User: Which surface of the target, an HPt domain-containing protein from Planctomycetota, does this nanobody cover?

Target: MTGTPTKSEPLCSLLGEDPELRDIVELFVEEMAERISSLLDGLNGSDWEGLRRRAHQLKGAAGSYGFPPITDSASRLEEAIRKSHPEGEIRRLVEELVDLCGRAQAAP

Starting nanobody: EVKLVESGGGLVQPGGSLRLSCAASGSIYPLNEMGWYRQTPGKQRDLVADIFLNLKAYYGDSVKGRFTISRDNTKNTVYLQMNSLKPEDTAVYYCYGLFLLPSEYWGQGTQVTVSS

This is the structural model for those sequences.
Amino acid sequence: MTGTPTKSEPLCSLLGEDPELRDIVELFVEEMAERISSLLDGLNGSDWEGLRRRAHQLKGAAGSYGFPPITDSASRLEEAIRKSHPEGEIRRLVEELVDLCGRAQAAP
Amino acid sequence: EVKLVESGGGLVQPGGSLRLSCAASGSIYPLNEMGWYRQTPGKQRDLVADIFLNLKAYYGDSVKGRFTISRDNTKNTVYLQMNSLKPEDTAVYYCYGLFLLPSEYWGQGTQVTVSS
Repeated sequence: MTGTPTKSEPLCSLLGEDPELRDIVELFVEEMAERISSLLDGLNGSDWEGLRRRAHQLKGAAGSYGFPPITDSASRLEEAIRKSHPEGEIRRLVEELVDLCGRAQAAP
Repeated sequence: EVKLVESGGGLVQPGGSLRLSCAASGSIYPLNEMGWYRQTPGKQRDLVADIFLNLKAYYGDSVKGRFTISRDNTKNTVYLQMNSLKPEDTAVYYCYGLFLLPSEYWGQGTQVTVSS
């Protein structure tokens, strides 16, 4: 539904056609490769607090720029880290979040 | 260049209240995240509260129910209302802002001291 799109399907912002926000949404999407790299670096380096902080930041930014599936995924990742869930679960949540981020687009 | 200027710290008795303010200048776009961290000597900065452009707010566990964060997007300013203050709230409080990575911004800090 409004959750995770199918593989290869782009994830478009709910705000991509808002003229007051379009430029900022495009900037957010353009920076997604850097955010993905930061998440993977945190996971691979076992930097759990850094990873939690990046998830928190992404939760808020995605919520502000119209990407609810990214917000939901980032929120689950942050909570899993806060509650010291098993590393396998944290890895799976990071992989989910990275996939969503990689498919983000400002508009169709 | 973005600059963050804090105000409102000081000395207060346990159970008292303070209100912190932080104004951001020099940004073409509003900061997506604004908030407050606090630090005691020898420890890392801890999140007190932050608030995003869409006005969603998040709080550290030790301050939930006692502190309220808000922001005025037209003034690019964030506020922290601190009620029911305890001696353990004594710290330097830093205003924090984030637009896009890696552009994190920090204020100079304001001292809050809760002492009888």

Advisor: It covers a helical face with hydrophobic I24 and L27, charged E31, R35 and R53, and a stretch from H56 to Y65 that includes small G60 and A61. Structures and binding effects here are all computed, not measured. Nanobody numbering is sequential, and each variant modifies the incumbent, the best design so far.

User: The binder's N32 hydrogen-bonds to target S64 and Y65, L98 packs against target Q57, and P102 has no steady partner. Is N32H/L98Q/P102F deleterious?

Advisor: Yes, it is predicted to be. F102 reaches target E34, but H32 lacks the hydrogen bonds and Q98 only grazes Q57, losses that may outweigh the gain.

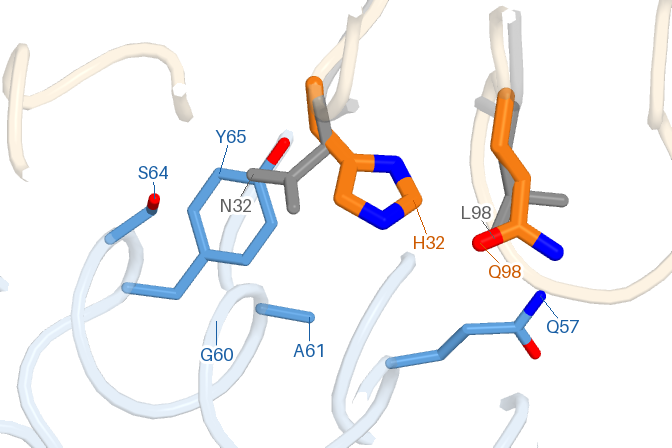
N32H and L98Q near target Q57, S64 and Y65, with old side chains gray, new ones orange and target residues blue. Dashes in these pictures mark polar contacts in a single prediction; the text goes by what most predictions agree on, which may be fewer bonds.

User: Binder L98 rests on target Q57, and L100 on target L27 and E31. How does L98Q/L100Y change predicted affinity?

Advisor: It falls. Q98 skims Q57, Y100 keeps only E31, and hydrogen bonds to target Y65 and E31 disappear, suggesting the loops sit less snugly.

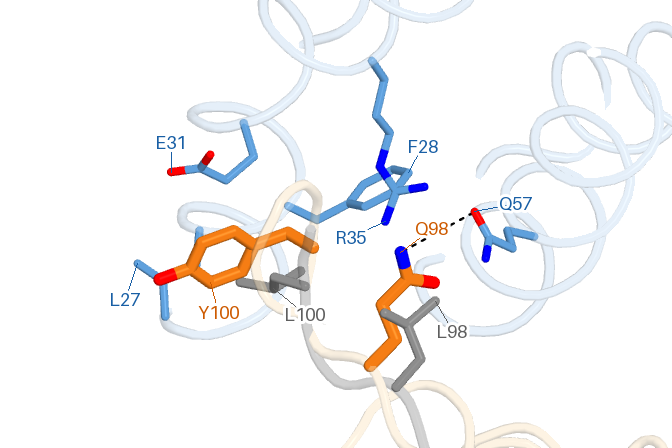
L98Q and L100Y near target L27, E31 and Q57.

User: Is N32H/L53A/L100Y an improvement? Binder N32 bonds to target S64 and Y65, L53 brushes both, and L100 touches target L27 and E31.

Advisor: Yes, a predicted improvement, and the new incumbent. H32 hydrogen-bonds to target E31 and Y65, A53 makes a backbone bond to S64, and Y100 lies on L27. Bridging two helices through H32 may help, though no mutation is isolated.

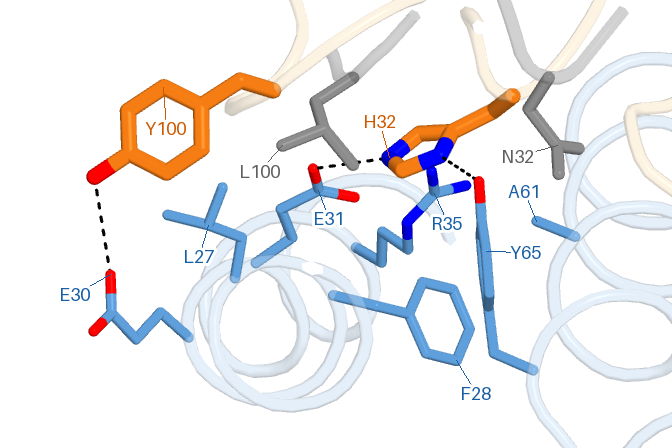
N32H and L100Y near target L27, E31 and Y65.

User: Binder D50 hydrogen-bonds to target H56, and F52 covers target H56, Q57 and G60. Should D50N/F52V go into affinity maturation?

Advisor: No; predicted binding drops sharply, with no reliable pose. Glycine leaves a flat patch that a ring can cover and valine probably cannot, though losing D50's charge may also matter.

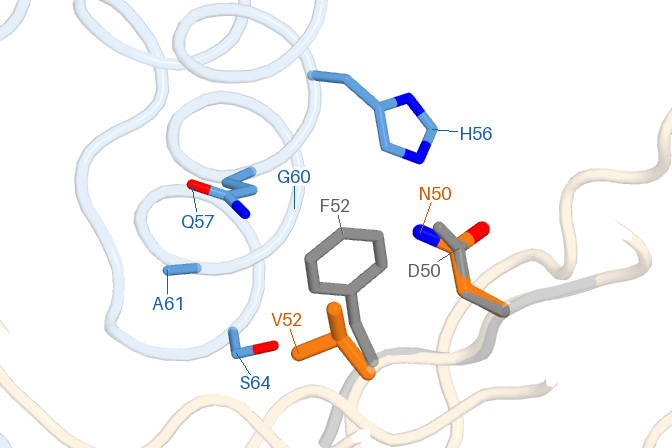
D50N and F52V laid onto the earlier pose, near target H56, Q57 and G60.

User: Binder Y29 touches target D23 and I24, and Y100 target L27. Is Y29Q/Y100D deleterious?

Advisor: Yes, severely so in the prediction. Neither new residue holds a contact. Small polar groups probably cover this hydrophobic patch poorly, and nearby target glutamates may repel aspartate.

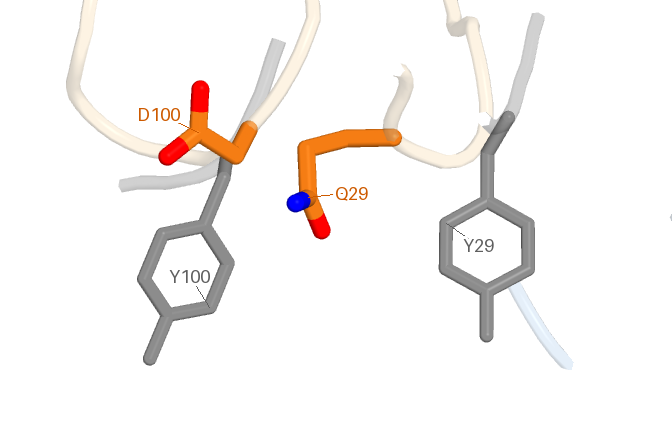
Y29Q and Y100D, with the old binder laid onto the new pose and no target residue close enough to draw.

User: Binder Y96 hydrogen-bonds to target Q57, while Y100 lies on target L27. What does Y96R/Y100E do to predicted affinity?

Advisor: It plunges, and the placement becomes uncertain. Each new charge may face its like: R96 near target R53, E100 near target E30 and E31.

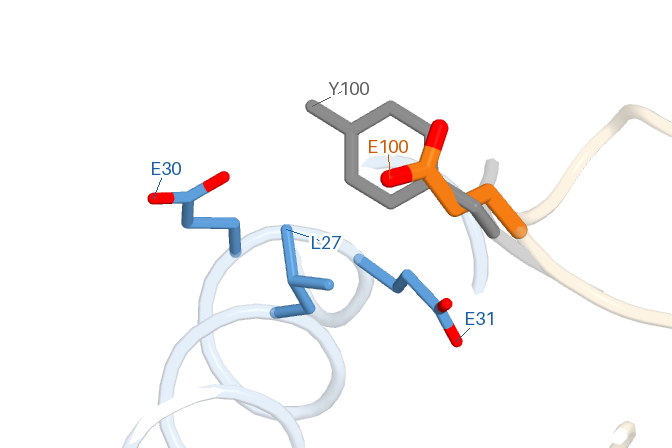
Y100E laid onto the earlier pose, near target L27, E30 and E31.

User: Binder I28 has no steady contact, A53 bonds to target S64, and Y100 touches target L27. Does I28K/A53L/Y100L beat the incumbent?

Advisor: No, it is a large predicted step backward. K28 stays free, L53 keeps the backbone bond, and L100 touches target L27 and E31. Binder H32 loses its hold on E31, which may explain part of the drop.

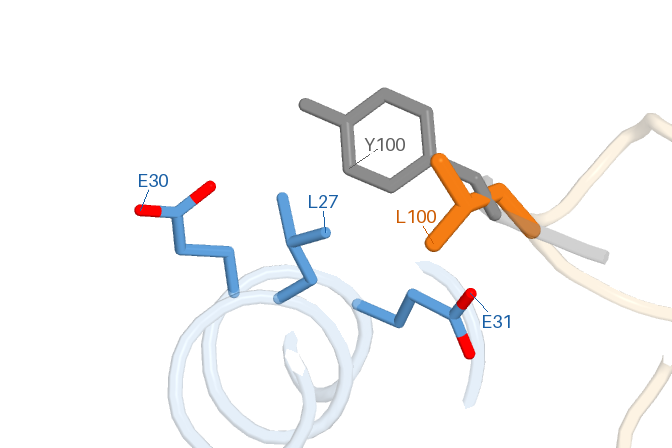
Y100L near target L27, E30 and E31.

User: Binder L31 lacks a steady partner, F52 covers target G60, and Y58 packs against target H56 and K59. Is L31Y/F52Q/Y58L worth taking into maturation?

Advisor: No; predicted binding is badly undermined, and no convincing complex forms. Removing both rings plausibly strips the cover from this helix.

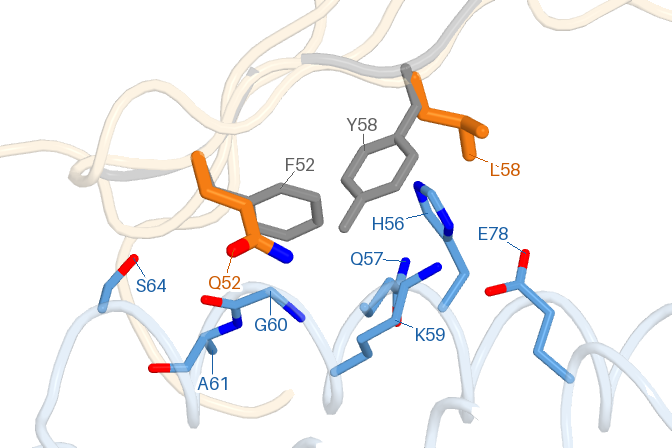
F52Q and Y58L laid onto the earlier pose, near target H56, K59 and G60.

User: Does L31I/F52R harm binding? It changes the same free L31 and the ring over target G60.

Advisor: Yes, predicted binding suffers greatly, without a dependable pose. Arginine probably suits the flat patch poorly, especially near target K59, though L31I could contribute.

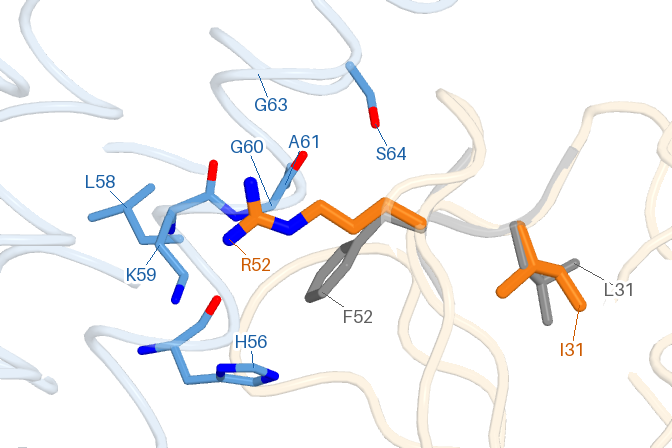
L31I and F52R laid onto the earlier pose, near target H56, K59 and G60.

User: Binder A57 has no steady contact, Y100 touches target L27, and E104 pairs with target R53 and R54 and bonds to Q57. Describe predicted affinity after A57T/Y100L/E104D.

Advisor: It declines. T57 stays free, D104 keeps both salt bridges but not the Q57 bond, and L100 touches target E31 instead of L27. Uncovering L27 may be the cost.

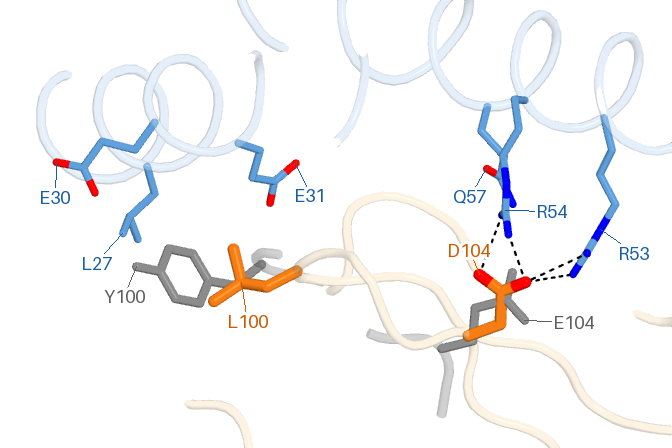
Y100L and E104D near target L27, R53 and R54.

User: Binder H32 hydrogen-bonds to target E31 and Y65, and Y96 to target Q57. Is H32F/Y96P an improvement?

Advisor: No, it is predicted to be far worse, with no trustworthy placement. Neither new side chain can make those bonds, and proline may distort the strand leading into CDR3.

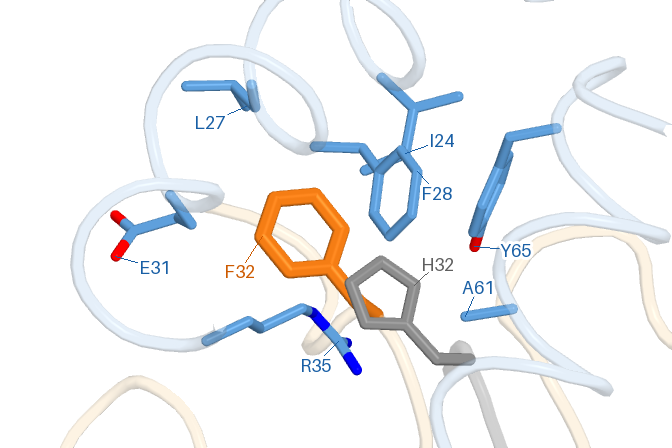
H32F near target E31, A61 and Y65.

User: Binder F52 covers target G60, A53 bonds to target S64, and L101 touches target E31 and E34. Should F52L/A53V/L101H advance to maturation?

Advisor: No; modelled binding deteriorates steeply and the pose is unresolved. Even hydrophobic leucine may not replace the flat ring, although the other mutations cloud that inference.

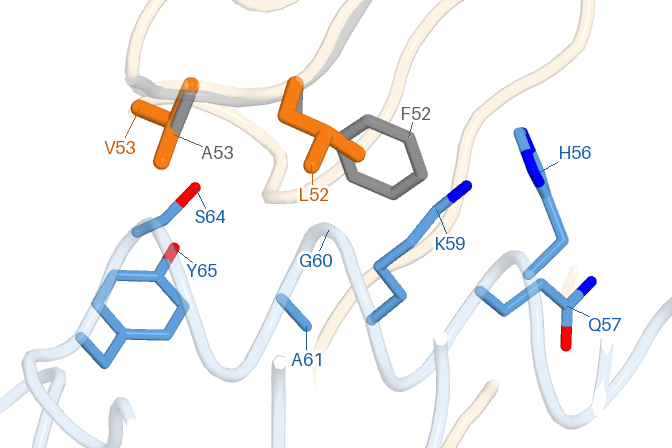
F52L and A53V laid onto the earlier pose, near target H56, G60 and S64.

User: Binder N54 nestles against target S64 with a backbone bond, and F99 touches target I24. Is N54Y/F99W deleterious?

Advisor: Yes, strongly, in the prediction, and no clear pose emerges. Both side chains grow, so crowding is a plausible cause.

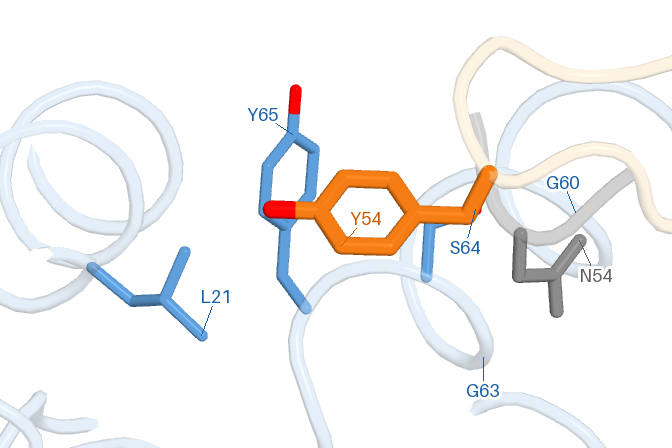
N54Y near target G63, S64 and Y65.

User: Binder L98 packs against target Q57, and P102 grazes target E34. How does predicted affinity respond to L98Q/P102F?

Advisor: It rises, making this the incumbent. Q98 hydrogen-bonds to target R35, and F102 lies against target R35, S38 and R54, where arginines offer a ring broad surfaces. Both mutations were in the losing first variant, which lacked A53 and Y100, so their value seems to depend on context.

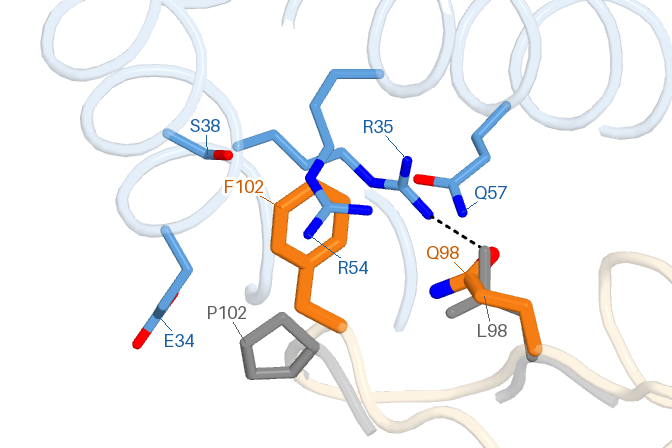
L98Q and P102F near target R35, S38 and R54.

User: Binder Y29 covers target D23, I24 and L27, and Y58 target H56 and K59. Does Y29V/Y58P improve on the incumbent?

Advisor: No, it is a major predicted setback, with no settled pose. Both replacements probably lack the tyrosines' reach, and proline may disturb the backbone.

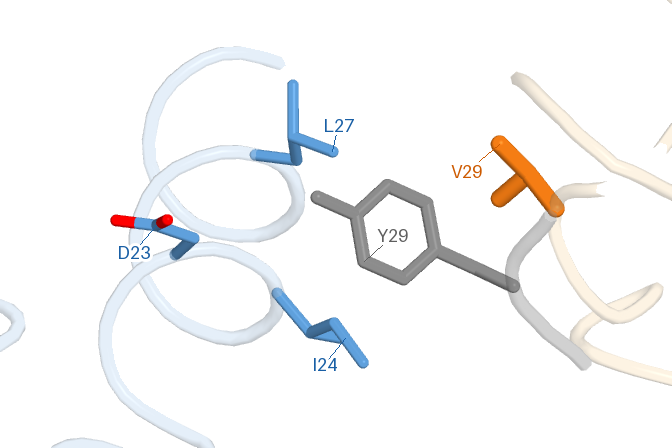
Y29V near target D23, I24 and L27.

User: Binder L101 packs against target E31 and makes a backbone bond to it; E104 engages target R53, R54 and Q57. Should L101P/E104D go into maturation?

Advisor: Yes; it is predicted to boost binding and becomes the incumbent. P101 makes little contact, but F102 now supplies the backbone bond to E31, and D104 keeps both salt bridges. Proline may stiffen the loop favorably, though the two effects are not separated.

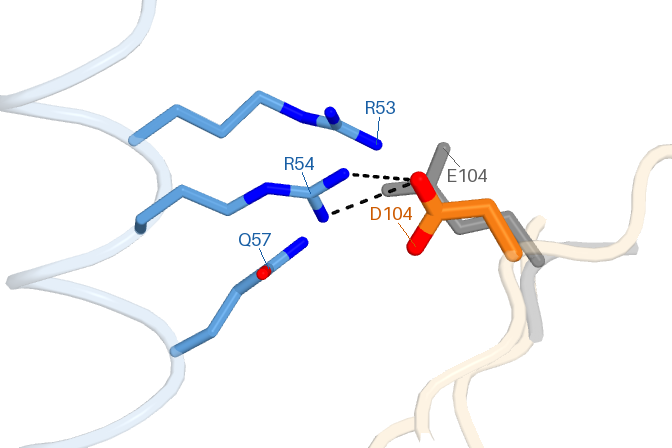
E104D near target R53, R54 and Q57.

User: Binder P101 skims target E31 and E34, F102 spreads across those and target R35, S38 and R54, and D104 pairs with target R53 and R54. Is P101L/F102K/D104E deleterious?

Advisor: Yes, it is predicted to be. K102 forms a salt bridge with E34, L101 regains contacts and E104 keeps the arginines. However, binder H32 and Q98 lose hydrogen bonds and Y100 leaves target L27. An added charge pair apparently cannot offset losing these and the ring's packing.

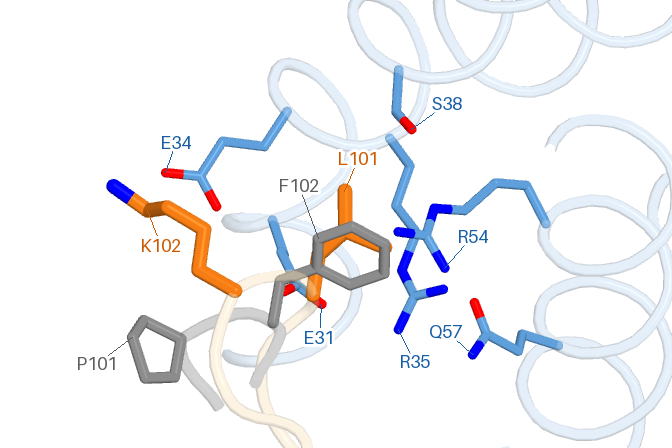
P101L and F102K near target E31, E34, R35 and R54, with the old binder laid onto the new pose.

User: Which design is best overall?

Advisor: The one carrying N32H/L53A/L98Q/L100Y/L101P/P102F/E104D, predicted to bind far better than the start, with a confidently modelled interface.

Final nanobody: EVKLVESGGGLVQPGGSLRLSCAASGSIYPLHEMGWYRQTPGKQRDLVADIFANLKAYYGDSVKGRFTISRDNTKNTVYLQMNSLKPEDTAVYYCYGQFYPFSDYWGQGTQVTVSS

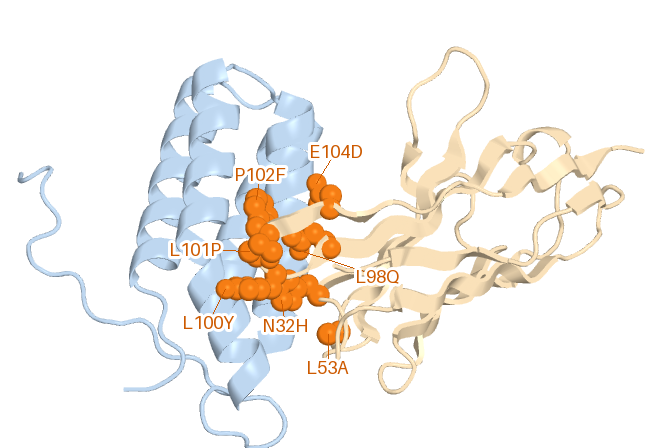
The final complex, with the target pale blue, the binder pale orange and side chains that differ from the start as orange spheres.

User: What does this target want from a binder?

Advisor: The predictions favor aromatic cover: binder F52 over target G60, Y58 against target H56 and K59, Y29, F99 and Y100 around target I24 and L27, and F102 against target R35 and R54.

They also favor well-placed polar partners: binder H32 for target E31 and Y65, D50 for target H56, N54 for target G63 and S64, Y96 for target R53 and Q57, Q98 for target R35, and an acid at binder position 104 for target R53 and R54. Alanine at binder position 53 and proline at 101 accompany predicted gains.

They disfavor replacing the binder's contact rings with smaller or charged side chains, putting acids at its position 100, and enlarging N54 and F99 together. Since every variant combines mutations, these preferences remain inferences.